The target is the predicted aromatic ring hydroxylating dioxygenase beta subunit from Stigmatella aurantiaca.

Target sequence: MSVYESVANLVAEYALAYDERDWDALIECFTPDASLTLRVAGGDRVGPFRGHAEIMRLMRGSAAAQDDRRRHVCTNLMVSPTGSGMAAARSYLTLLSVRDRRLTVLSTGTYTDEVALTEGTWRLRTRHLELDLPADDRLPG

Starting minibinder sequence: SEEEEEEEREEYFELISRAMYEILKFKYKGLVSKEDFDKIFEKAAEEVKEEIKKNPDANYFLLFIIKIKEAVKKLLKGEYLKR

This is the structural model for those sequences.
């Protein structure tokens, strides 16, 4: 399997795992020392959230606050090898939501990633999301 | 140690607080002034921090979302009633 194919699967696994709340699959997308950062609508950079514990607490917490059915649709993947077992990746996010039988586009964004081959599996070492609009915060009521 | 766990909880609270500020300030942009939003957020952050001390397993995201929504509703209702 090429580096491109492996990283494409990684990016897809991340999105599917989050949307399906498959936390065991999601944690495996990250190296143990991974970091995750976010910027919303050109505001201040948020993070880094470092390591499995901080990252997974963020993921579980955000998902638990969401009551819609989400689809992280990742496209336009570009992968550039940067060294032995290392690559840079860049992709677009289109974030869809279904609630009350309505489909909406919540936001779009760009992922900028460093990926590393770790114990035979490609994993995210760093992930930055440049999010164009805040994802809908969906409050009860 | 207990001191280390408290420091870790405080560090994480600050990370989430900054994330929630960036997300929610944009949501309410144009509905309330920046000055009013910042006051509402500061108060909500203190209340969430105190709630987490009583219930460390509470969802920080949900607490922020609920408290900010209710505070904005009160501000807009009070401003509407003044007219």
């Amino acid at each position: 399997m090429s580096v491109y194919e492996s990283v494409a699967n990684l990016v897809a696994e991340y999105a599917l795992a989050y949307d399906e709340r498959d936390w065991d699959a999601l944690i495996e997308c990250f190296t143990p020392d991974a970091s995750l950062t976010l910027r919303v609508a050109g505001g201040d950079r948020v993070g880094p959230f470092r390591g499995h514990a901080e990252i997974m607490r963020l993921m579980r917490g955000s998902a638990a606050a969401q009551d819609d059915r989400r689809r992280h649709v990742c496209t336009n993947l570009m992968v550039s090898p940067t060294g032995s077992g290392m690559a840079a990746a860049r992709s677009y996010l289109t974030l869809l939501s279904v609630r009350d039988r309505r489909l909406t586009v919540l936001s779009t964004g760009t992922y900028t990633d460093e990926v590393a081959l770790t114990e035979g599996t490609w994993r995210l070492r760093t992930r930055h999301l440049e999010l164009d609009l805040p994802a809908d915060d969906r409050l009860p009521g | 140690s207990e001191e280390e766990e408290e420091e870790e909880r405080e560090e994480y609270f600050e990370l989430i607080s900054r994330a929630m500020y960036e997300i929610l300030k944009f949501k309410y942009k144009g509905l309330v002034s920046k000055e009013d939003f910042d006051k509402i957020f500061e108060k909500a952050a203190e209340e969430v921090k105190e709630e987490i001390k009583k219930n460390p397993d509470a969802n920080y995201f949900l607490l922020f979302i609920i408290k900010i929504k209710e505070a904005v509703k009160k501000l807009l209702k009070g401003e509407y009633l003044k007219r």

All structures and outcomes described here are computed predictions, not experimental measurements.

## Mutant 1: Y12H

With Y12H, the predicted affinity of the binder for the target falls. In helix 1 of the binder, Y12 lies against target F49, E54 and R57 and hydrogen-bonds to the backbone of target L58. Histidine keeps only the contact with R57, probably because it is too short to span this patch. Binder Y60 also loses its hydrogen bond to target R57. The starting design remains the running best.

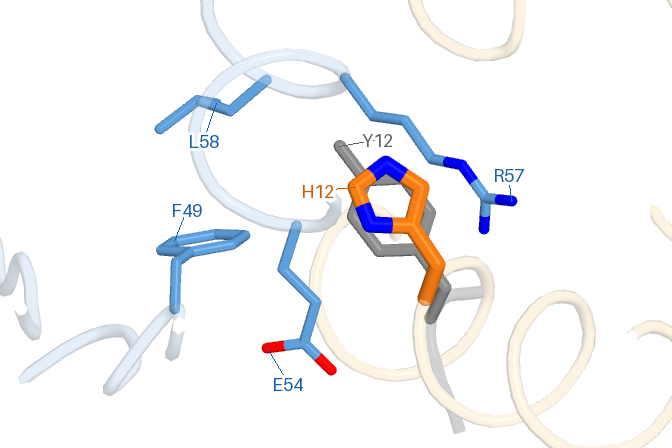
Y12H with target F49, E54, R57 and L58, showing the old side chain in gray, the new one in orange and target residues in blue. The close-ups each come from a single predicted structure, whose polar contacts are dashed; the text follows the consensus of the predictions, so the two can differ.

## Mutant 2: R9D and F26Y

For R9D with F26Y, the predicted outcome is a gain of affinity. Both lie in helix 1. Binder R9 has no persistent contact, whereas D9 forms a salt bridge with target R57. Binder Y26 rests on target A41, L133 and P134, as the phenylalanine does. The new charge pair is a plausible source of the gain, but neither mutation is tested alone. Both are carried forward.

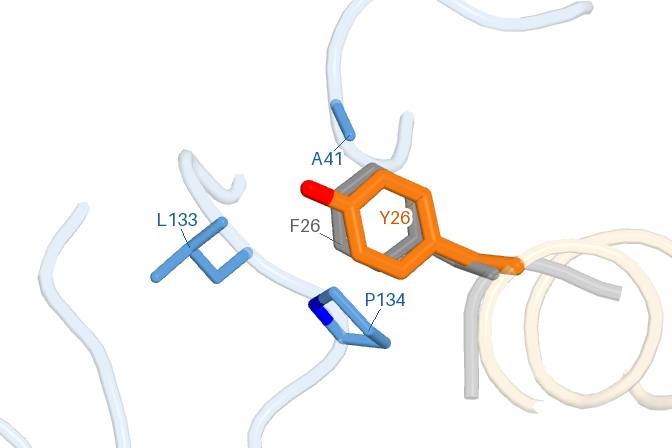
F26Y with target A41, L133 and P134.

## Mutant 3: I65R

No effect on affinity is expected from I65R. In helix 3, binder I65 touches target D137 and R138. Arginine keeps both contacts and forms a salt bridge with D137, but also brings its positive charge close to R138. Attraction and repulsion may offset each other. Mutant 2 remains the running best.

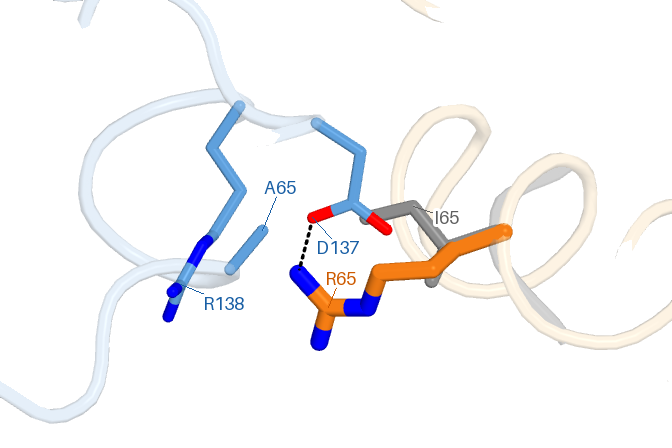
I65R with target A65, D137 and R138.

## Mutant 4: I23M

I23M is predicted to be neutral for binding. Binder I23, in helix 1, contacts target V40, P134, D137 and L139. Methionine keeps V40 and P134 and exchanges the others for target L131. This largely nonpolar site appears to accept either hydrophobic shape, and the mutation is not retained.

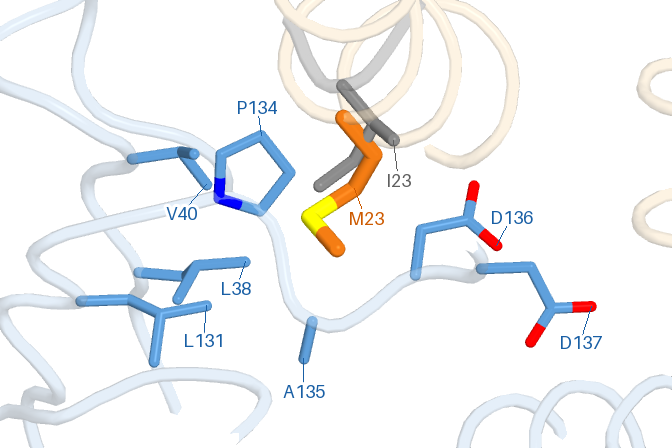
I23M with target residues including V40, L131, P134 and D137.

## Mutant 5: L24I and L62E

In comparison to the running best, the binder carrying L24I and L62E shows a large loss of predicted affinity. Before mutation, binder L24 in helix 1 touches target D137, and binder L62 in helix 3 touches target A65. The mutant cannot be placed reliably on the target, so its contacts are unknown. A charge facing the alanine could be costly, as could a β-branched residue in the helix, but the two effects cannot be separated. Both mutations are dropped.

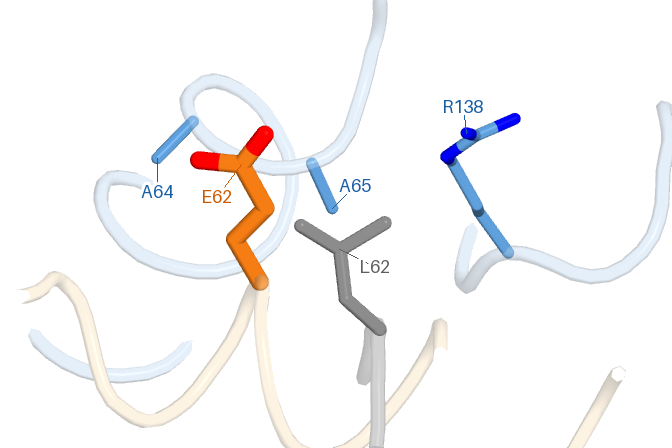
L62E with target A64, A65 and R138.

## Mutant 6: D9M and L15I

With D9M and L15I, predicted affinity falls sharply. Binder M9 loses the salt bridge to target R57 and makes no stable contact in its place. In helix 1, binder L15 lies on target G47 and F49, whereas I15 meets F49, E54, R57 and L58 as the binder shifts position. Binder E11 now pairs with target R57, and binder I16 leaves target F49. The lost charge pair and the altered shape at position 15 may both contribute. Neither mutation is kept.

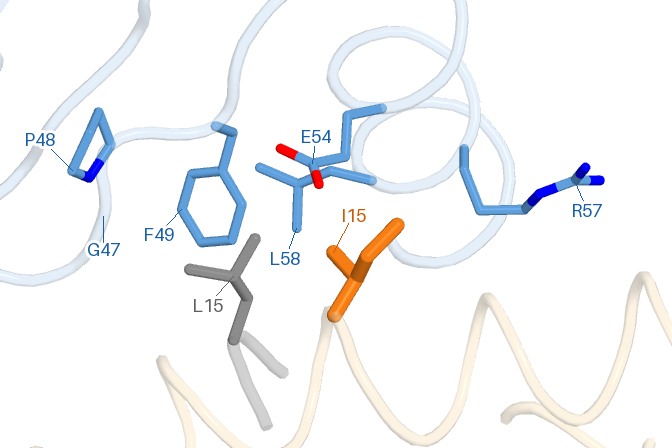
L15I with target residues including G47, F49, E54 and R57.

## Mutant 7: Y12H and K27R

For Y12H with K27R, the predicted outcome is a large loss of affinity. In the running best, binder Y12 hydrogen-bonds to the backbone of target R57 and L58, and binder K27, in helix 1, forms a salt bridge with target D137. No dependable binding mode emerges for the mutant. Y12H is suspect because it is unfavorable alone in mutant 1, although K27R may add to the loss despite conserving charge. Mutant 2 remains the running best.

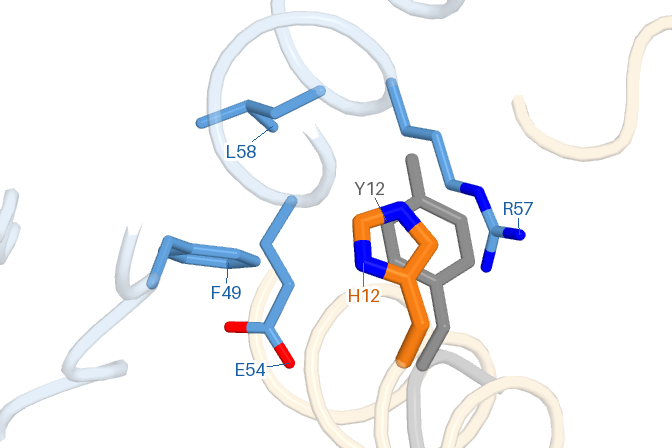
Y12H with target F49, E54, R57 and L58.

## Mutant 8: A19L

The expected effect of A19L on affinity is beneficial. In helix 1, binder A19 touches target L139, while the longer leucine reaches target V46. Binder E22 in turn exchanges its contact with V46 for one with target G43. Leucine probably fills hydrophobic space that alanine leaves open. This mutant becomes the running best.

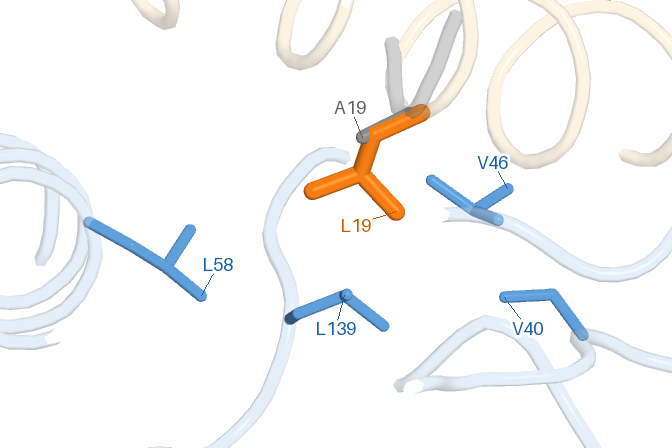
A19L with target V40, V46, L58 and L139.

## Mutant 9: L15F

L15F is predicted to be strongly unfavorable for binding. Binder L15 sits against target G47 and F49, and with phenylalanine the complex has no reliable predicted arrangement. Contact with a glycine implies a close approach to the target backbone, which may leave too little room for a rigid aromatic ring. L15 is kept.

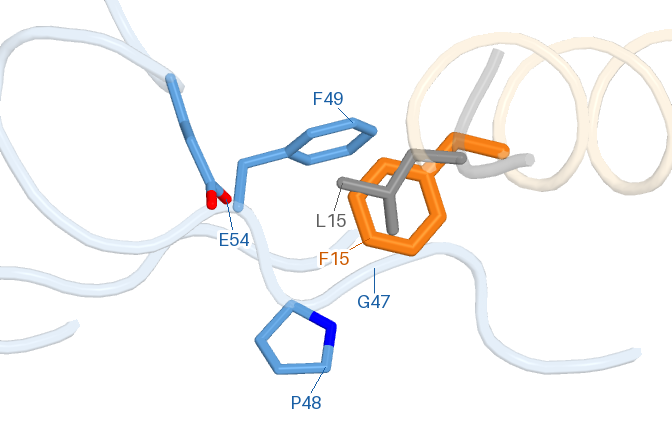
L15F with target G47, P48, F49 and E54.

## Mutant 10: I65R

In comparison to the running best, now mutant 8, the binder carrying I65R shows essentially no change in predicted affinity. Here binder I65 has no persistent contact. Arginine adds a hydrogen bond to the backbone of target A65 and a salt bridge with target D136. These contacts do not explain the lack of a gain, though exposed polar interactions often yield little because they compete with water. The mutation is not adopted.

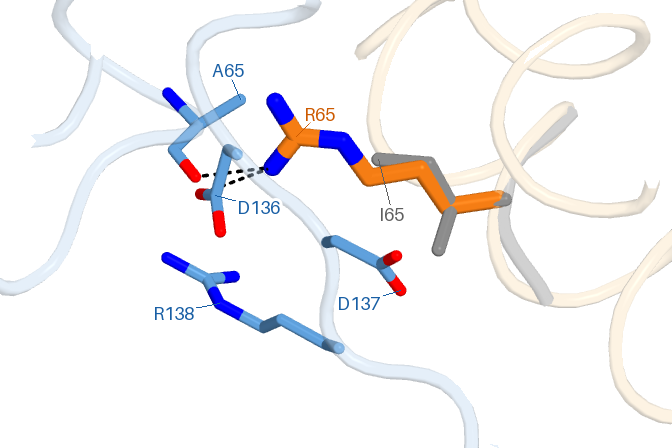
I65R with target A65, D136, D137 and R138.

## Mutant 11: E22S

With E22S, predicted affinity stays about where it was. Binder E22, in helix 1, lies on target G43 and D44 and hydrogen-bonds to the D44 backbone, at the price of placing two negative charges together. Serine gives up these interactions and only grazes target V40 and V46. Relief of the repulsion may balance the lost contacts. E22 is kept.

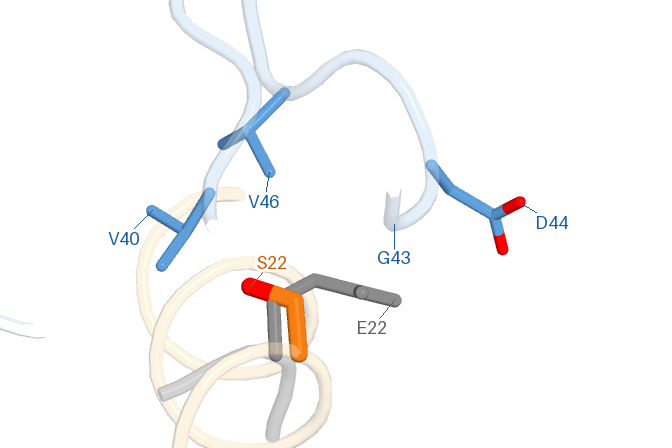
E22S with target V40, G43, D44 and V46.

## Mutant 12: E5K, E11K, L24F and I65R

For E5K, E11K, L24F and I65R together, the predicted outcome is a gain of affinity. In helix 1, binder E11 sits near the like charge of target E54, and K11 turns that repulsion into a salt bridge. Binder R65 hydrogen-bonds to the backbone of target A65, pairs with target D137 and touches target R138. Binder positions 5 and 24 have no stable contact before or after. Since I65R alone is neutral in earlier mutants, the charge reversal at position 11 is an attractive explanation, but it is not isolated. All four mutations enter the running best.

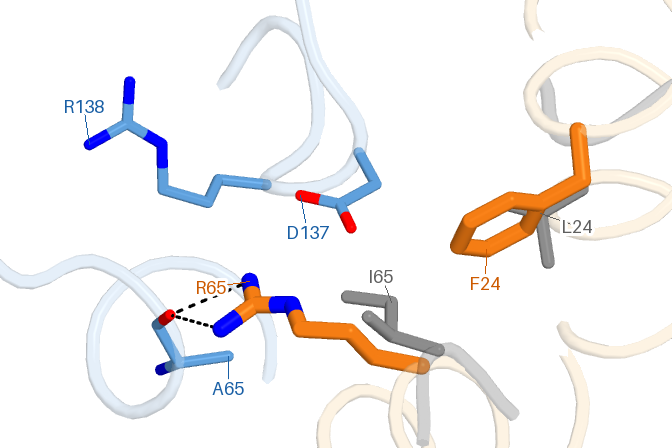
I65R and L24F with target A65, D137 and R138.

## Mutant 13: K5E, I16L, L19V and R65A

The combined effect of K5E, I16L, L19V and R65A on affinity is expected to be detrimental. Binder I16, in helix 1, rests on target F49, whereas L16 only brushes F49 and L58. Binder V19 keeps the leucine's contacts with target L38 and V46 and adds F49. Alanine at binder position 65 loses the arginine's hydrogen bond and salt bridge and scarcely reaches target L139. Binder position 5 still makes no stable contact. The reduced contacts at 16 and 65 may account for the loss, though no single mutation can be blamed. None is retained.

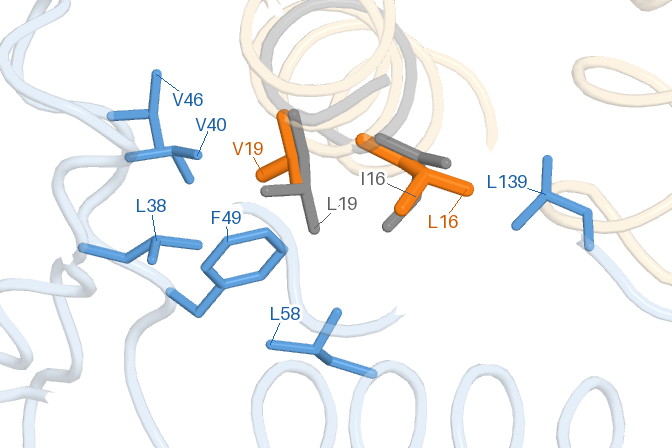
L19V and I16L with target residues including L38, V46, F49 and L58.

## Mutant 14: K29R

K29R is predicted to be neutral for binding. Binder position 29 lies in a loop, and neither side chain engages the target consistently. Exchanging one positive residue for another away from the interface would be expected to matter little. Mutant 12 remains the running best.

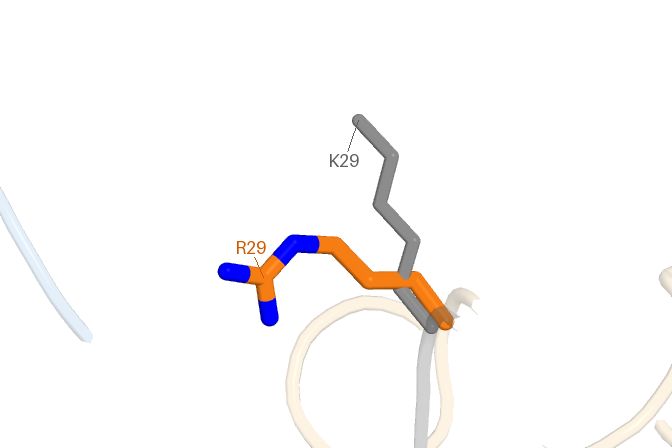
K29R, with no target residue close enough to be drawn.

## Mutant 15: K29R and D57E

In comparison to the running best, the binder carrying K29R and D57E shows no appreciable change in predicted affinity. Both mutations conserve charge at binder loop positions that lack stable target contacts. Elsewhere, binder K27 gains a contact with target D137, and binder Y60 loses its hydrogen bond to target R57, with no evident net effect. Neither mutation is carried forward.

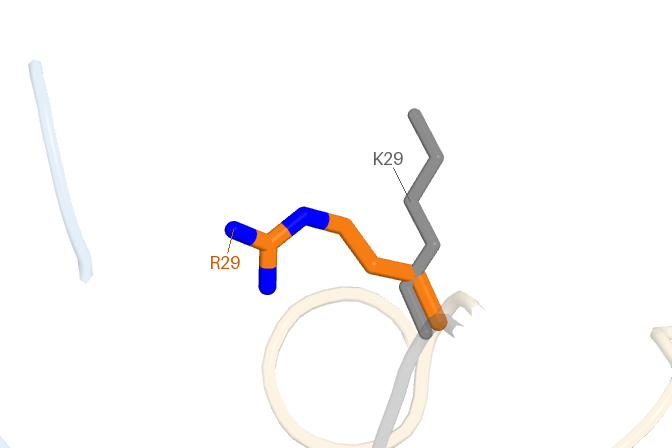
K29R, with no target residue near enough to appear.

## Mutant 16: L19F and I23V

With L19F and I23V, predicted affinity stays about the same. Binder F19 keeps the contacts with target L38 and V46 and extends to target V40 and L58. The smaller binder V23 gives up target V40, keeps P134 and touches D137. The two positions sit one helical turn apart, so the larger residue may take over space that the smaller one vacates. The pair is not retained.

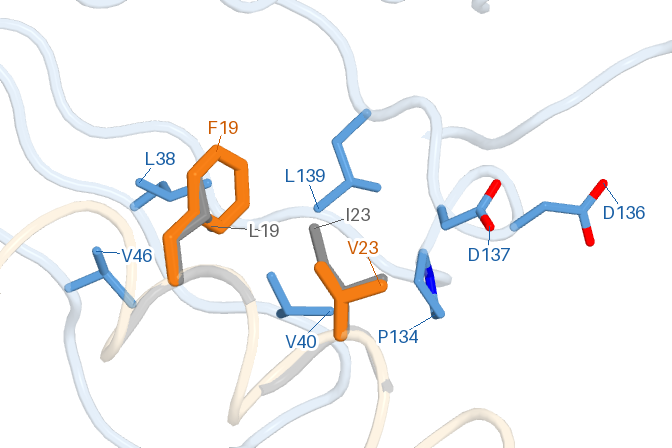
L19F and I23V with target residues including L38, V40, V46 and P134.

## Final design and target preferences

The best design overall is mutant 12, which differs from the start by E5K, R9D, E11K, A19L, L24F, F26Y and I65R. It is predicted to bind much better than the starting design, and its interface is modelled with confidence.

Final sequence: SEEEKEEEDEKYFELISRLMYEIFKYKYKGLVSKEDFDKIFEKAAEEVKEEIKKNPDANYFLLFRIKIKEAVKKLLKGEYLKR

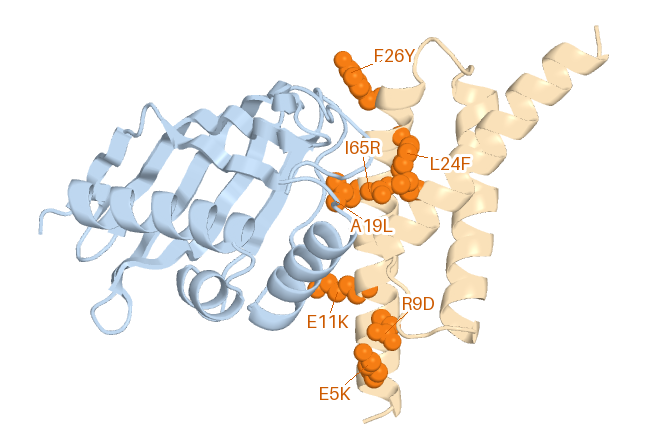
The final complex, with the target in pale blue, the binder in pale orange and side chains that differ from the start as orange spheres.

The predictions favor a binder whose helix 1 lays nonpolar side chains along the target's strand and loop surface. Binder L15 and I16 cover target F49, and position 19 does better with leucine than alanine against target L38 and V46. Binder position 23 accepts isoleucine or methionine near target V40 and P134, and an aromatic residue at 26 covers target A41, L133 and P134.

At the target's helix, the predictions favor binder Y12 against R57 and L58. They are also consistent with an acid at binder position 9 facing target R57 and a base at 11 facing target E54, although both arrive alongside other mutations. Binder N59, Y60, F61 and L62 complete the contact with target residues from R57 to A65. Added polar contacts from binder R65 bring no predicted gain alone, and the tested mutations at binder positions 22, 29 and 57 change little.

The clearest binder mutations to avoid are histidine at 12 and phenylalanine at 15. The pairs D9M with L15I and L24I with L62E are also strongly disfavored in the predictions, though the responsible member of each remains uncertain.